Engineer: The target is the bacterial ribosomal silencing factor RsfS: MKNVKNTLNSKHMLSTISNLLSEHHAINITTIDVKQTTSFTDFMLICEGTSQRHIEALVDELIKSPLITVRNKSQNKCKDDLWMVVDCLDVVVHIMHKDARHHYQLEKLWEPI

The starting minibinder is: GEDEERLERLAIAFMALLMAYSGADSPRELRELLKKIFSKEEIREFLRDFGKARNSGELTEESLKALRKAFNEFFERFKEKLQ

Modelled complex:
């Protein structure tokens, strides 16, 4: 269980990540508080890129930002080339093409019960 | 059915988290890592929970909560073995 100080840091990191993605034209940025659902992260951020190249560019921006800590700086391609996941410690970021986002519906998988 | 598809999507979502945490670049790399750090019995135990959900024929809120809990426990062991 994370203490109150760590929770405030994760909300700050969430805001930093969200702003960066928005600046680089990520679409439909949605966050899910998963603190009660799982212990591996505090928030999941789900957004869309318009193409494989745009998704890769968004991942690169997260990795190169000095304000964001990324556990592993490799691009993690899931089943589809159009879905990448970045572990930013207290925030896990899912960057997906709209088709992958519609198919997997991660919001419904991770929303609080 | 819809519940089987939802269960498959959940399994893929779990895989994605393990890949992001470990730095594995593909499902193949993740599978090799899991075989390296876990015993066959540990992997079978985790997969048994998915089998229970599949055999029940429904992915209820209760079974989803149980699968998430099983994944959380598996993930904690995963983290320990990677340290």
């Amino acid at each position: 269980m994370k203490n109150v100080k760590n929770t405030l840091n994760s909300k700050h990191m969430l805001s930093t990540i969200s702003n960066l993605l928005s600046e680089h034209h990520a679409i439909n940025i949605t966050t899910i508080d998963v603190k009660q659902t799982t212990s591996f992260t505090d928030f999941m951020l789900i957004c869309e890129g318009t193409s494989q190249r745009h998704i890769e560019a968004l991942v690169d921006e997260l990795i190169k930002s000095p304000l964001i800590t990324v556990r592993n700086k490799s691009q993690n391609k899931c089943k589809d080339d159009l879905w990448m996941v970045v572990d930013c410690l207290d925030v896990v970021v899912h960057i997906m093409h709209k088709d992958a986002r519609h198919h997997y519906q991660l919001e419904k998988l991770w929303e609080p019960i | 059915g819809e519940d089987e598809e939802r269960l498959e999507r959940l399994a893929i979502a779990f895989m994605a988290l393990l890949m992001a945490y470990s730095g594995a670049d593909s499902p193949r790399e993740l599978r090799e890592l899991l075989k390296k750090i876990f015993s066959k019995e540990e992997i079978r135990e985790f997969l048994r929970d998915f089998g229970k959900a599949r055999n029940s024929g429904e992915l209820t809120e209760e079974s989803l909560k149980a699968l998430r809990k099983a994944f959380n426990e598996f993930f904690e062991r995963f983290k320990e073995k990677l340290q």

How does it sit?

Analyst: Binder helix 1 lies across the target's W83, V85, Y104 and W110, while helix 4 meets the T37 to F40 loop and the tail ending at I113. The structures are models, and every binding verdict is a computed prediction rather than a measurement. Each step changes one binder residue, and only predicted improvements enter the working design.

Engineer: Binder S22, in helix 1, just grazes target N72. What's the verdict on S22G?

Analyst: No real change is predicted. Glycine grazes it too, so the hydroxyl probably contributes little.

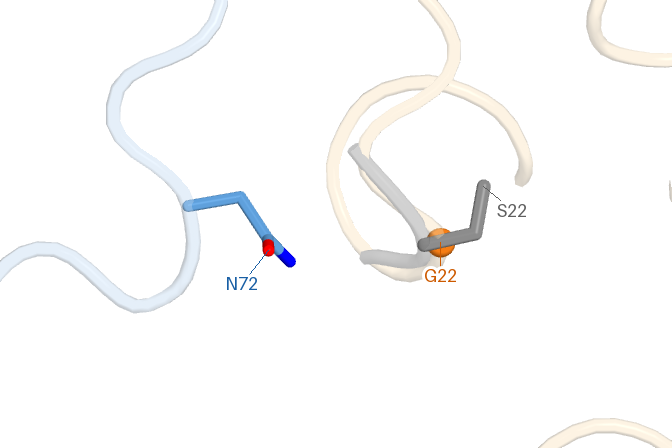
S22G beside target N72, with the old side chain gray, the new orange and target residues blue, as in every close-up. Dashes in these pictures mark polar contacts in a single prediction; a bond that most other predictions lack is treated as absent in the text.

Engineer: F71, in helix 4, rests against target F40. Is the F71I variant tighter or looser?

Analyst: Neither; modelled affinity is about equal. Isoleucine still reaches F40, so a ring seems optional here.

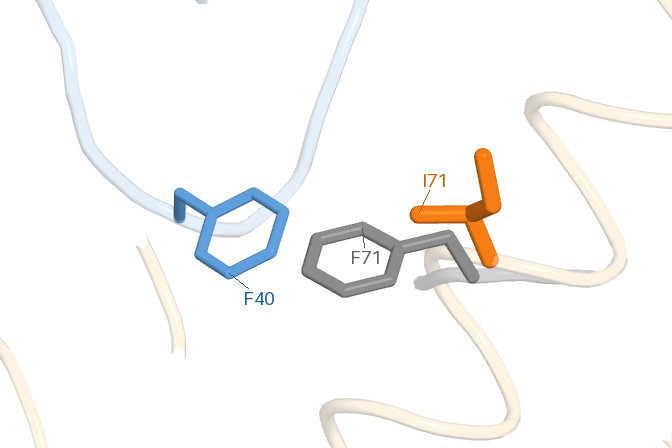
F71I with target F40.

Engineer: R68, in helix 4, touches target T37, W110 and I113 and hydrogen-bonds to the backbone of L109 and E111. Rate R68F.

Analyst: Harmful, by prediction. Phenylalanine keeps T37 and W110 but loses I113 and cannot donate those hydrogen bonds, a likely cost. Binder R9 also releases target H103.

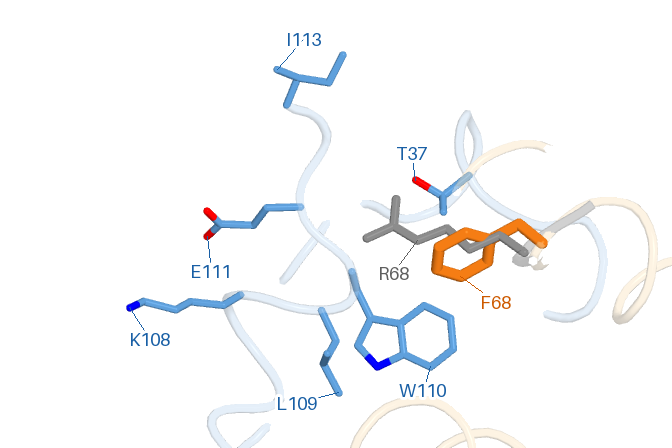
R68F with target T37 and K108 to E111, plus I113.

Engineer: A16, in helix 1, touches target W83. Tell me whether A16I affects binding.

Analyst: It doesn't appear to in the model. Isoleucine adds target C78 and V85, so there is room, but filling it this way brings no clear gain.

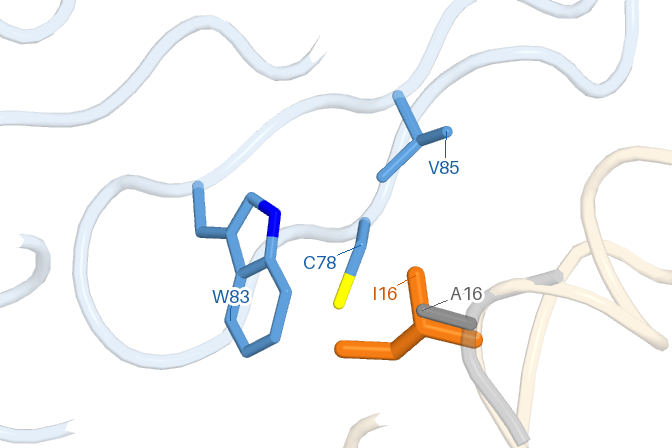
A16I with target C78, W83 and V85.

Engineer: R9, in helix 1, lies against target H103 and Y104 and hydrogen-bonds to the H103 backbone. What's the verdict on R9E?

Analyst: Essentially unchanged predicted binding. Glutamate still touches Y104 and makes its own hydrogen bond to H103, suggesting the positive charge is dispensable.

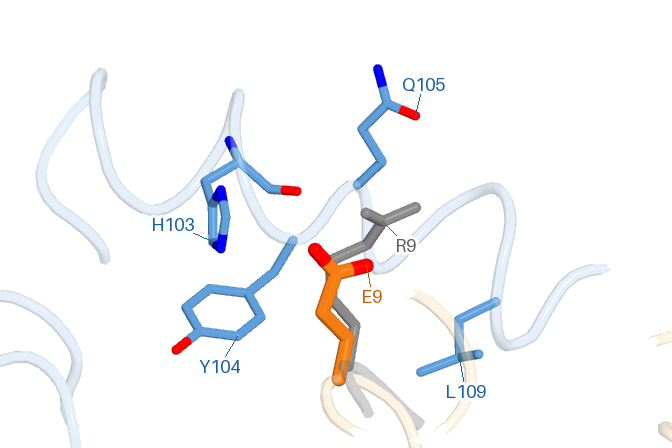
R9E with target H103, Y104, Q105 and L109.

Engineer: L17, in helix 1, nestles among target F40, M44 and W110. Does L17F bind tighter or looser?

Analyst: Looser, in the prediction. The ring keeps F40 and finds V92 but leaves M44 and W110, and binder F14 loses W110 too. It probably fits this hydrophobic pocket poorly.

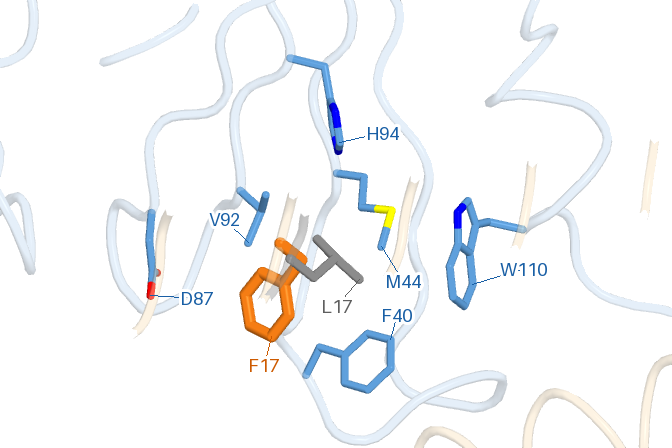
L17F with target F40, M44, V92 and W110.

Engineer: K65, in helix 4, only brushes target I113. Rate K65R.

Analyst: Most likely neutral, as modelled. Arginine makes fuller contact with I113, apparently too peripheral to matter.

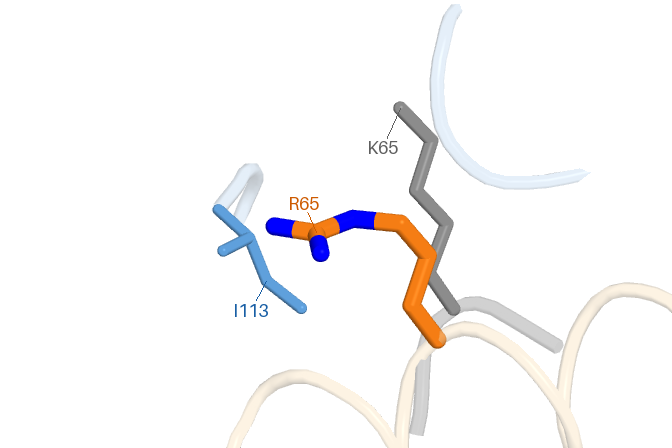
K65R with target I113.

Engineer: Back to R68 and its backbone hydrogen bonds to target L109 and E111. Does R68K affect binding?

Analyst: The prediction shows no real effect. Lysine bonds to and touches L109, although R68's other contacts vanish and binder E61 and L64 leave target I113. Retaining a charged hydrogen-bond donor may be enough here.

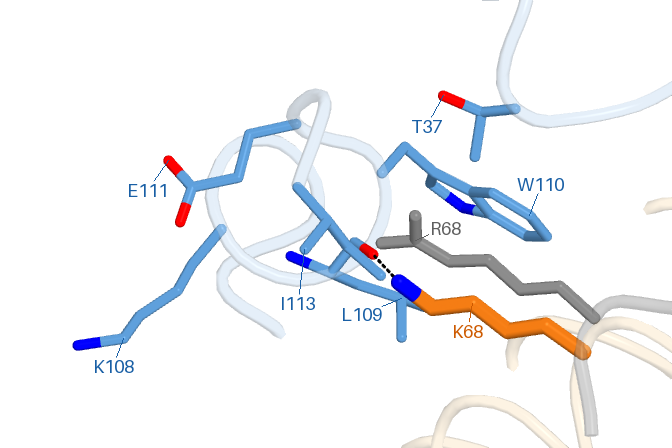
R68K with target T37, L109, W110, E111 and I113.

Engineer: F75, in helix 4, leans on target F40. Your verdict on F75I?

Analyst: Unfavorable: weaker predicted binding. Isoleucine still meets F40, but binder F71 loses it and F14 loses target W110. A side chain branched near the backbone may unsettle this cluster.

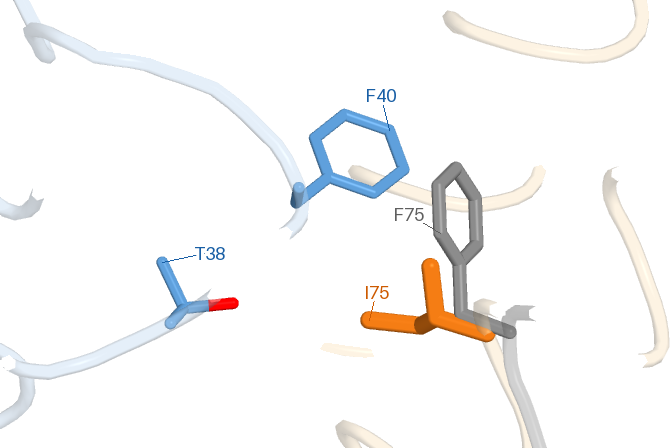
F75I with target T38 and F40.

Engineer: Binder N72, in helix 4, touches target T38 and hydrogen-bonds to it and to the T37 backbone. Is N72D tighter or looser?

Analyst: Neither, by the model. Aspartate keeps T38 and swaps the T37 bond for one to the S39 backbone, while binder E76 lets go of S39. The exchanges seem to balance.

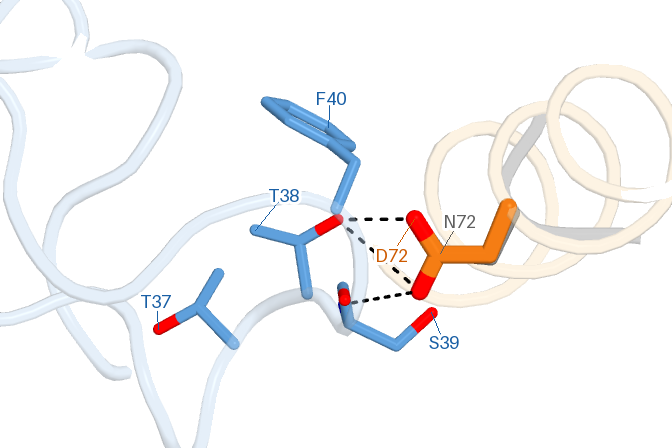
N72D with target T37 to F40.

Engineer: Return to A16, which touches target W83. Rate A16M.

Analyst: Beneficial, the model says, so it joins the working design. Methionine reaches target C78, W83 and V85, while binder K65 gains target I113 and binder F71 gains W110. Isoleucine reached the same trio, so contacts alone don't explain this; a flexible, unbranched chain may fit better.

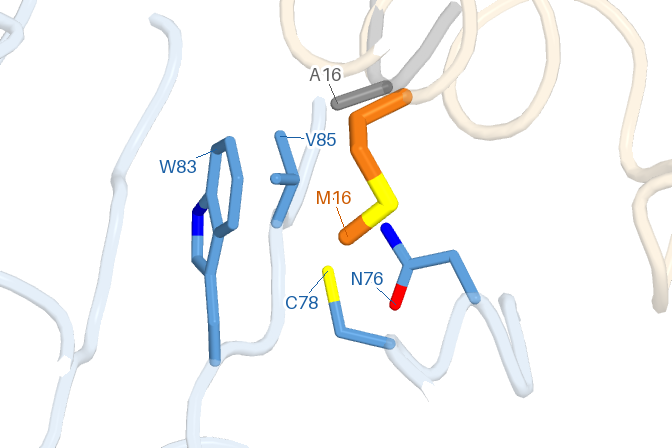
A16M with target N76, C78, W83 and V85.

Engineer: A20, in helix 1, sits against target V85. Does A20T affect binding?

Analyst: It seems to: predicted binding weakens. Threonine keeps V85, adds D87 and hydrogen-bonds through its backbone to target N72. Despite these additions, its polar, branched side chain may crowd the site or suit the helix poorly.

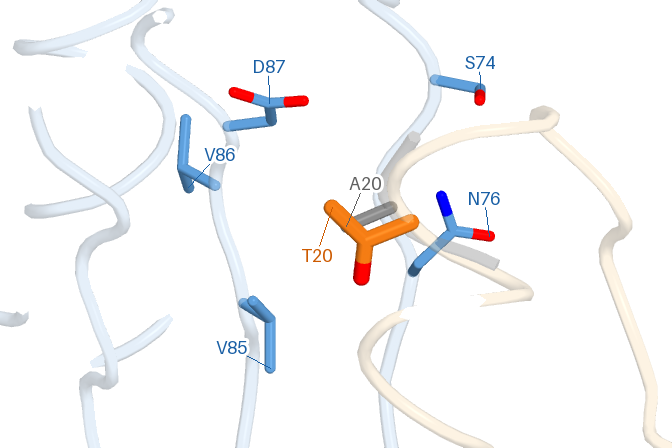
A20T with target S74, N76, V85 and D87.

Engineer: F75 again, against target F40. What's the verdict on F75M?

Analyst: Favorable: stronger predicted binding, and the working design takes it alongside A16M. F40 remains the partner, so the contacts offer no explanation. Methionine may mould to that ring better than rigid phenylalanine or branched isoleucine.

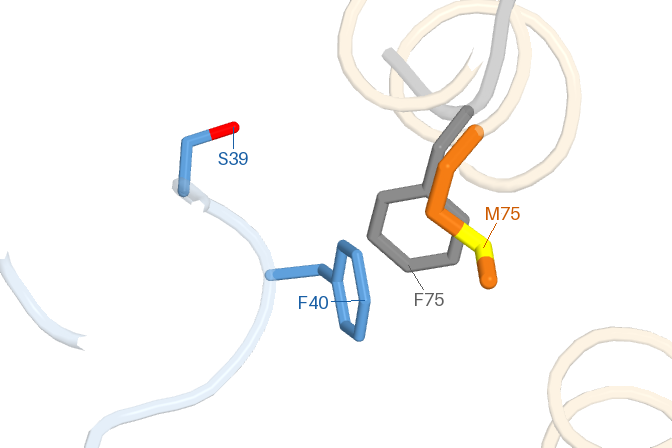
F75M with target S39 and F40.

Engineer: D25, in the loop after helix 1, hydrogen-bonds to target S74. Is D25K tighter or looser?

Analyst: Neither; computed affinity is about level. Lysine touches S74 without the bond, so that bond probably adds little.

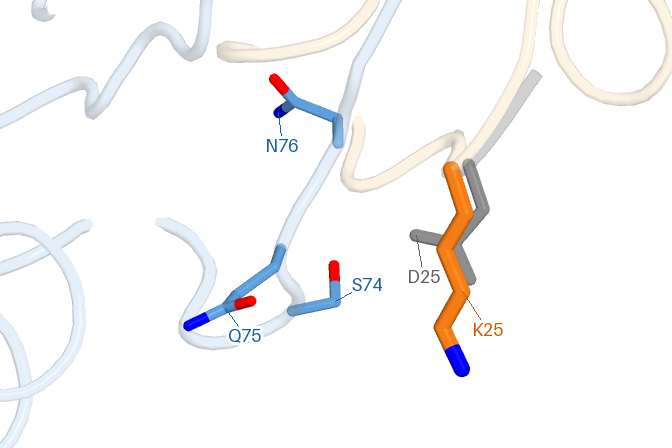
D25K with target S74, Q75 and N76.

Engineer: I12, in helix 1, contacts target W83 and Y104. Rate I12V.

Analyst: Neutral, going by the prediction. Valine keeps both aromatic partners, so the extra carbon seems unnecessary, even though binder M16 loses a contact with target K77.

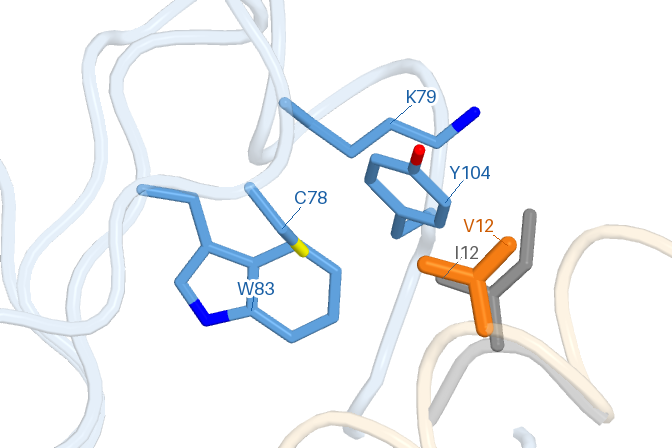
I12V with target W83 and Y104.

Engineer: A13, in helix 1, falls just short of firm contact with target W83, L106 and L109. Tell me whether A13S affects binding.

Analyst: It seems to: predicted binding improves, and it is carried forward. Serine touches target W110 and hydrogen-bonds to it. A small hydroxyl plausibly satisfies the tryptophan's ring NH without crowding its neighbours.

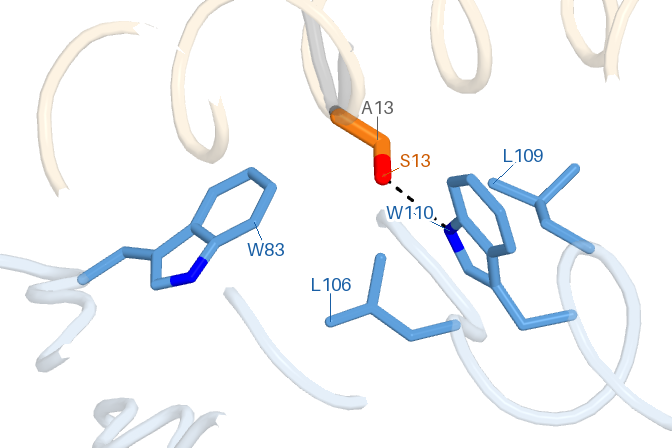
A13S with target W83, L106, L109 and W110.

Engineer: L17 still sits among target F40, M44 and W110. What's the verdict on L17Q?

Analyst: Strongly unfavorable: far weaker predicted binding. Glutamine keeps F40 and W110 but loses M44. Burying a polar amide among hydrophobic residues is probably costly; with L17F, this suggests both shape and nonpolar character matter.

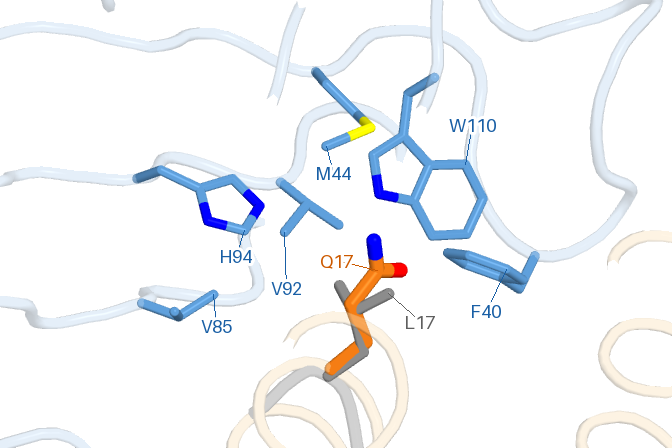
L17Q with target F40, M44, V85 and W110.

Engineer: R68 now hydrogen-bonds to the backbone of target L109, W110 and E111, and touches T37, W110 and I113. Is R68K tighter or looser in this working design?

Analyst: Looser, by prediction. Lysine touches T37 and W110 but keeps only the L109 bond, and binder L10, L64 and N72 each lose an interaction. The same change was neutral earlier; arginine's network has since grown, so there may be more to lose.

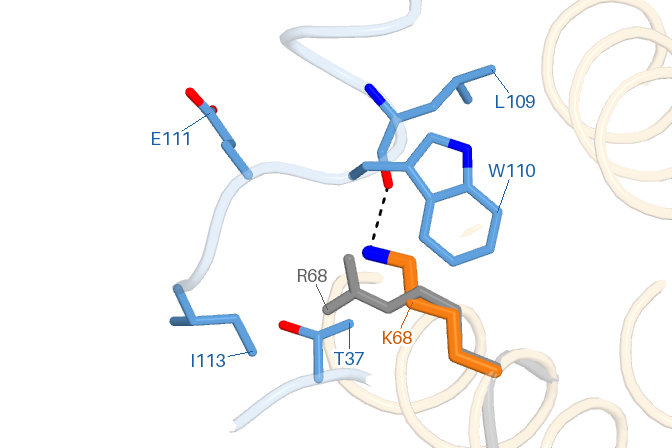
R68K with target T37, L109 to E111, and I113.

Engineer: S13 touches and hydrogen-bonds to target W110. Rate S13I.

Analyst: Harmful, most likely, as modelled. Isoleucine meets target W83, Y104, L106 and L109 but gives up W110. Binder I12 loses W83, and E61 and L64 lose I113. The added bulk may shift the binder, besides removing the hydroxyl.

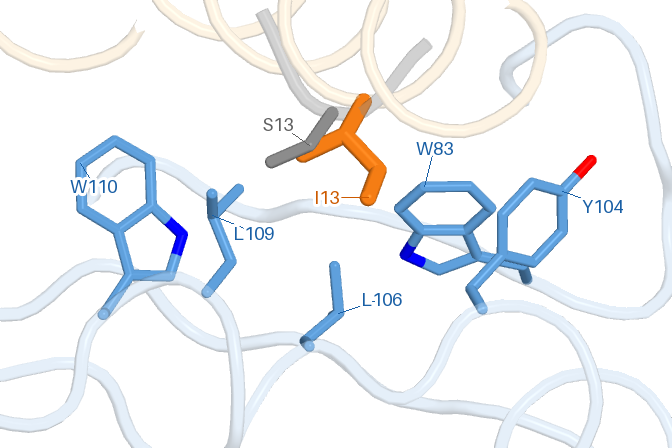
S13I with target W83, Y104, L106, L109 and W110.

Engineer: Which design comes out best?

Analyst: The one combining A13S, A16M and F75M. It has a confidently modelled interface and is predicted to bind far better than the start: GEDEERLERLAISFMMLLMAYSGADSPRELRELLKKIFSKEEIREFLRDFGKARNSGELTEESLKALRKAFNEFMERFKEKLQ

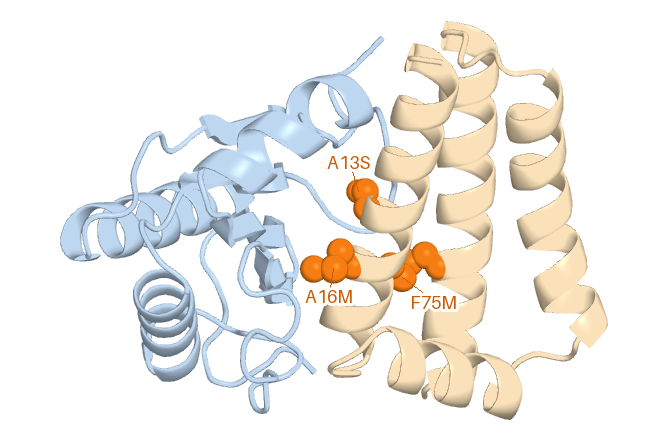
The final complex, with the target pale blue, the binder pale orange and side chains that differ from the start as orange spheres.

Engineer: So what does this target want from a binder?

Analyst: The predictions favor a closely fitted hydrophobic core with well-placed hydrogen bonds. On binder helix 1, they favor leucine at 17 for the target's F40, M44 and W110 pocket, methionine at 16 over W83 and V85, a small serine at 13 for W110, and alanine at 20 against V85. On helix 4, they favor methionine at 75 against target F40 and arginine at 68 to grip the backbone from L109 to E111.

Binder positions 9, 12, 22, 25, 65, 71 and 72 each tolerate the one substitute tried. The predictions argue against a ring or a polar amide at 17, isoleucine at 13 or 75, threonine at 20, and phenylalanine at 68, where lysine also falls short in the improved design. Extra contacts alone are a poor guide; how the side chain fits seems to count for more.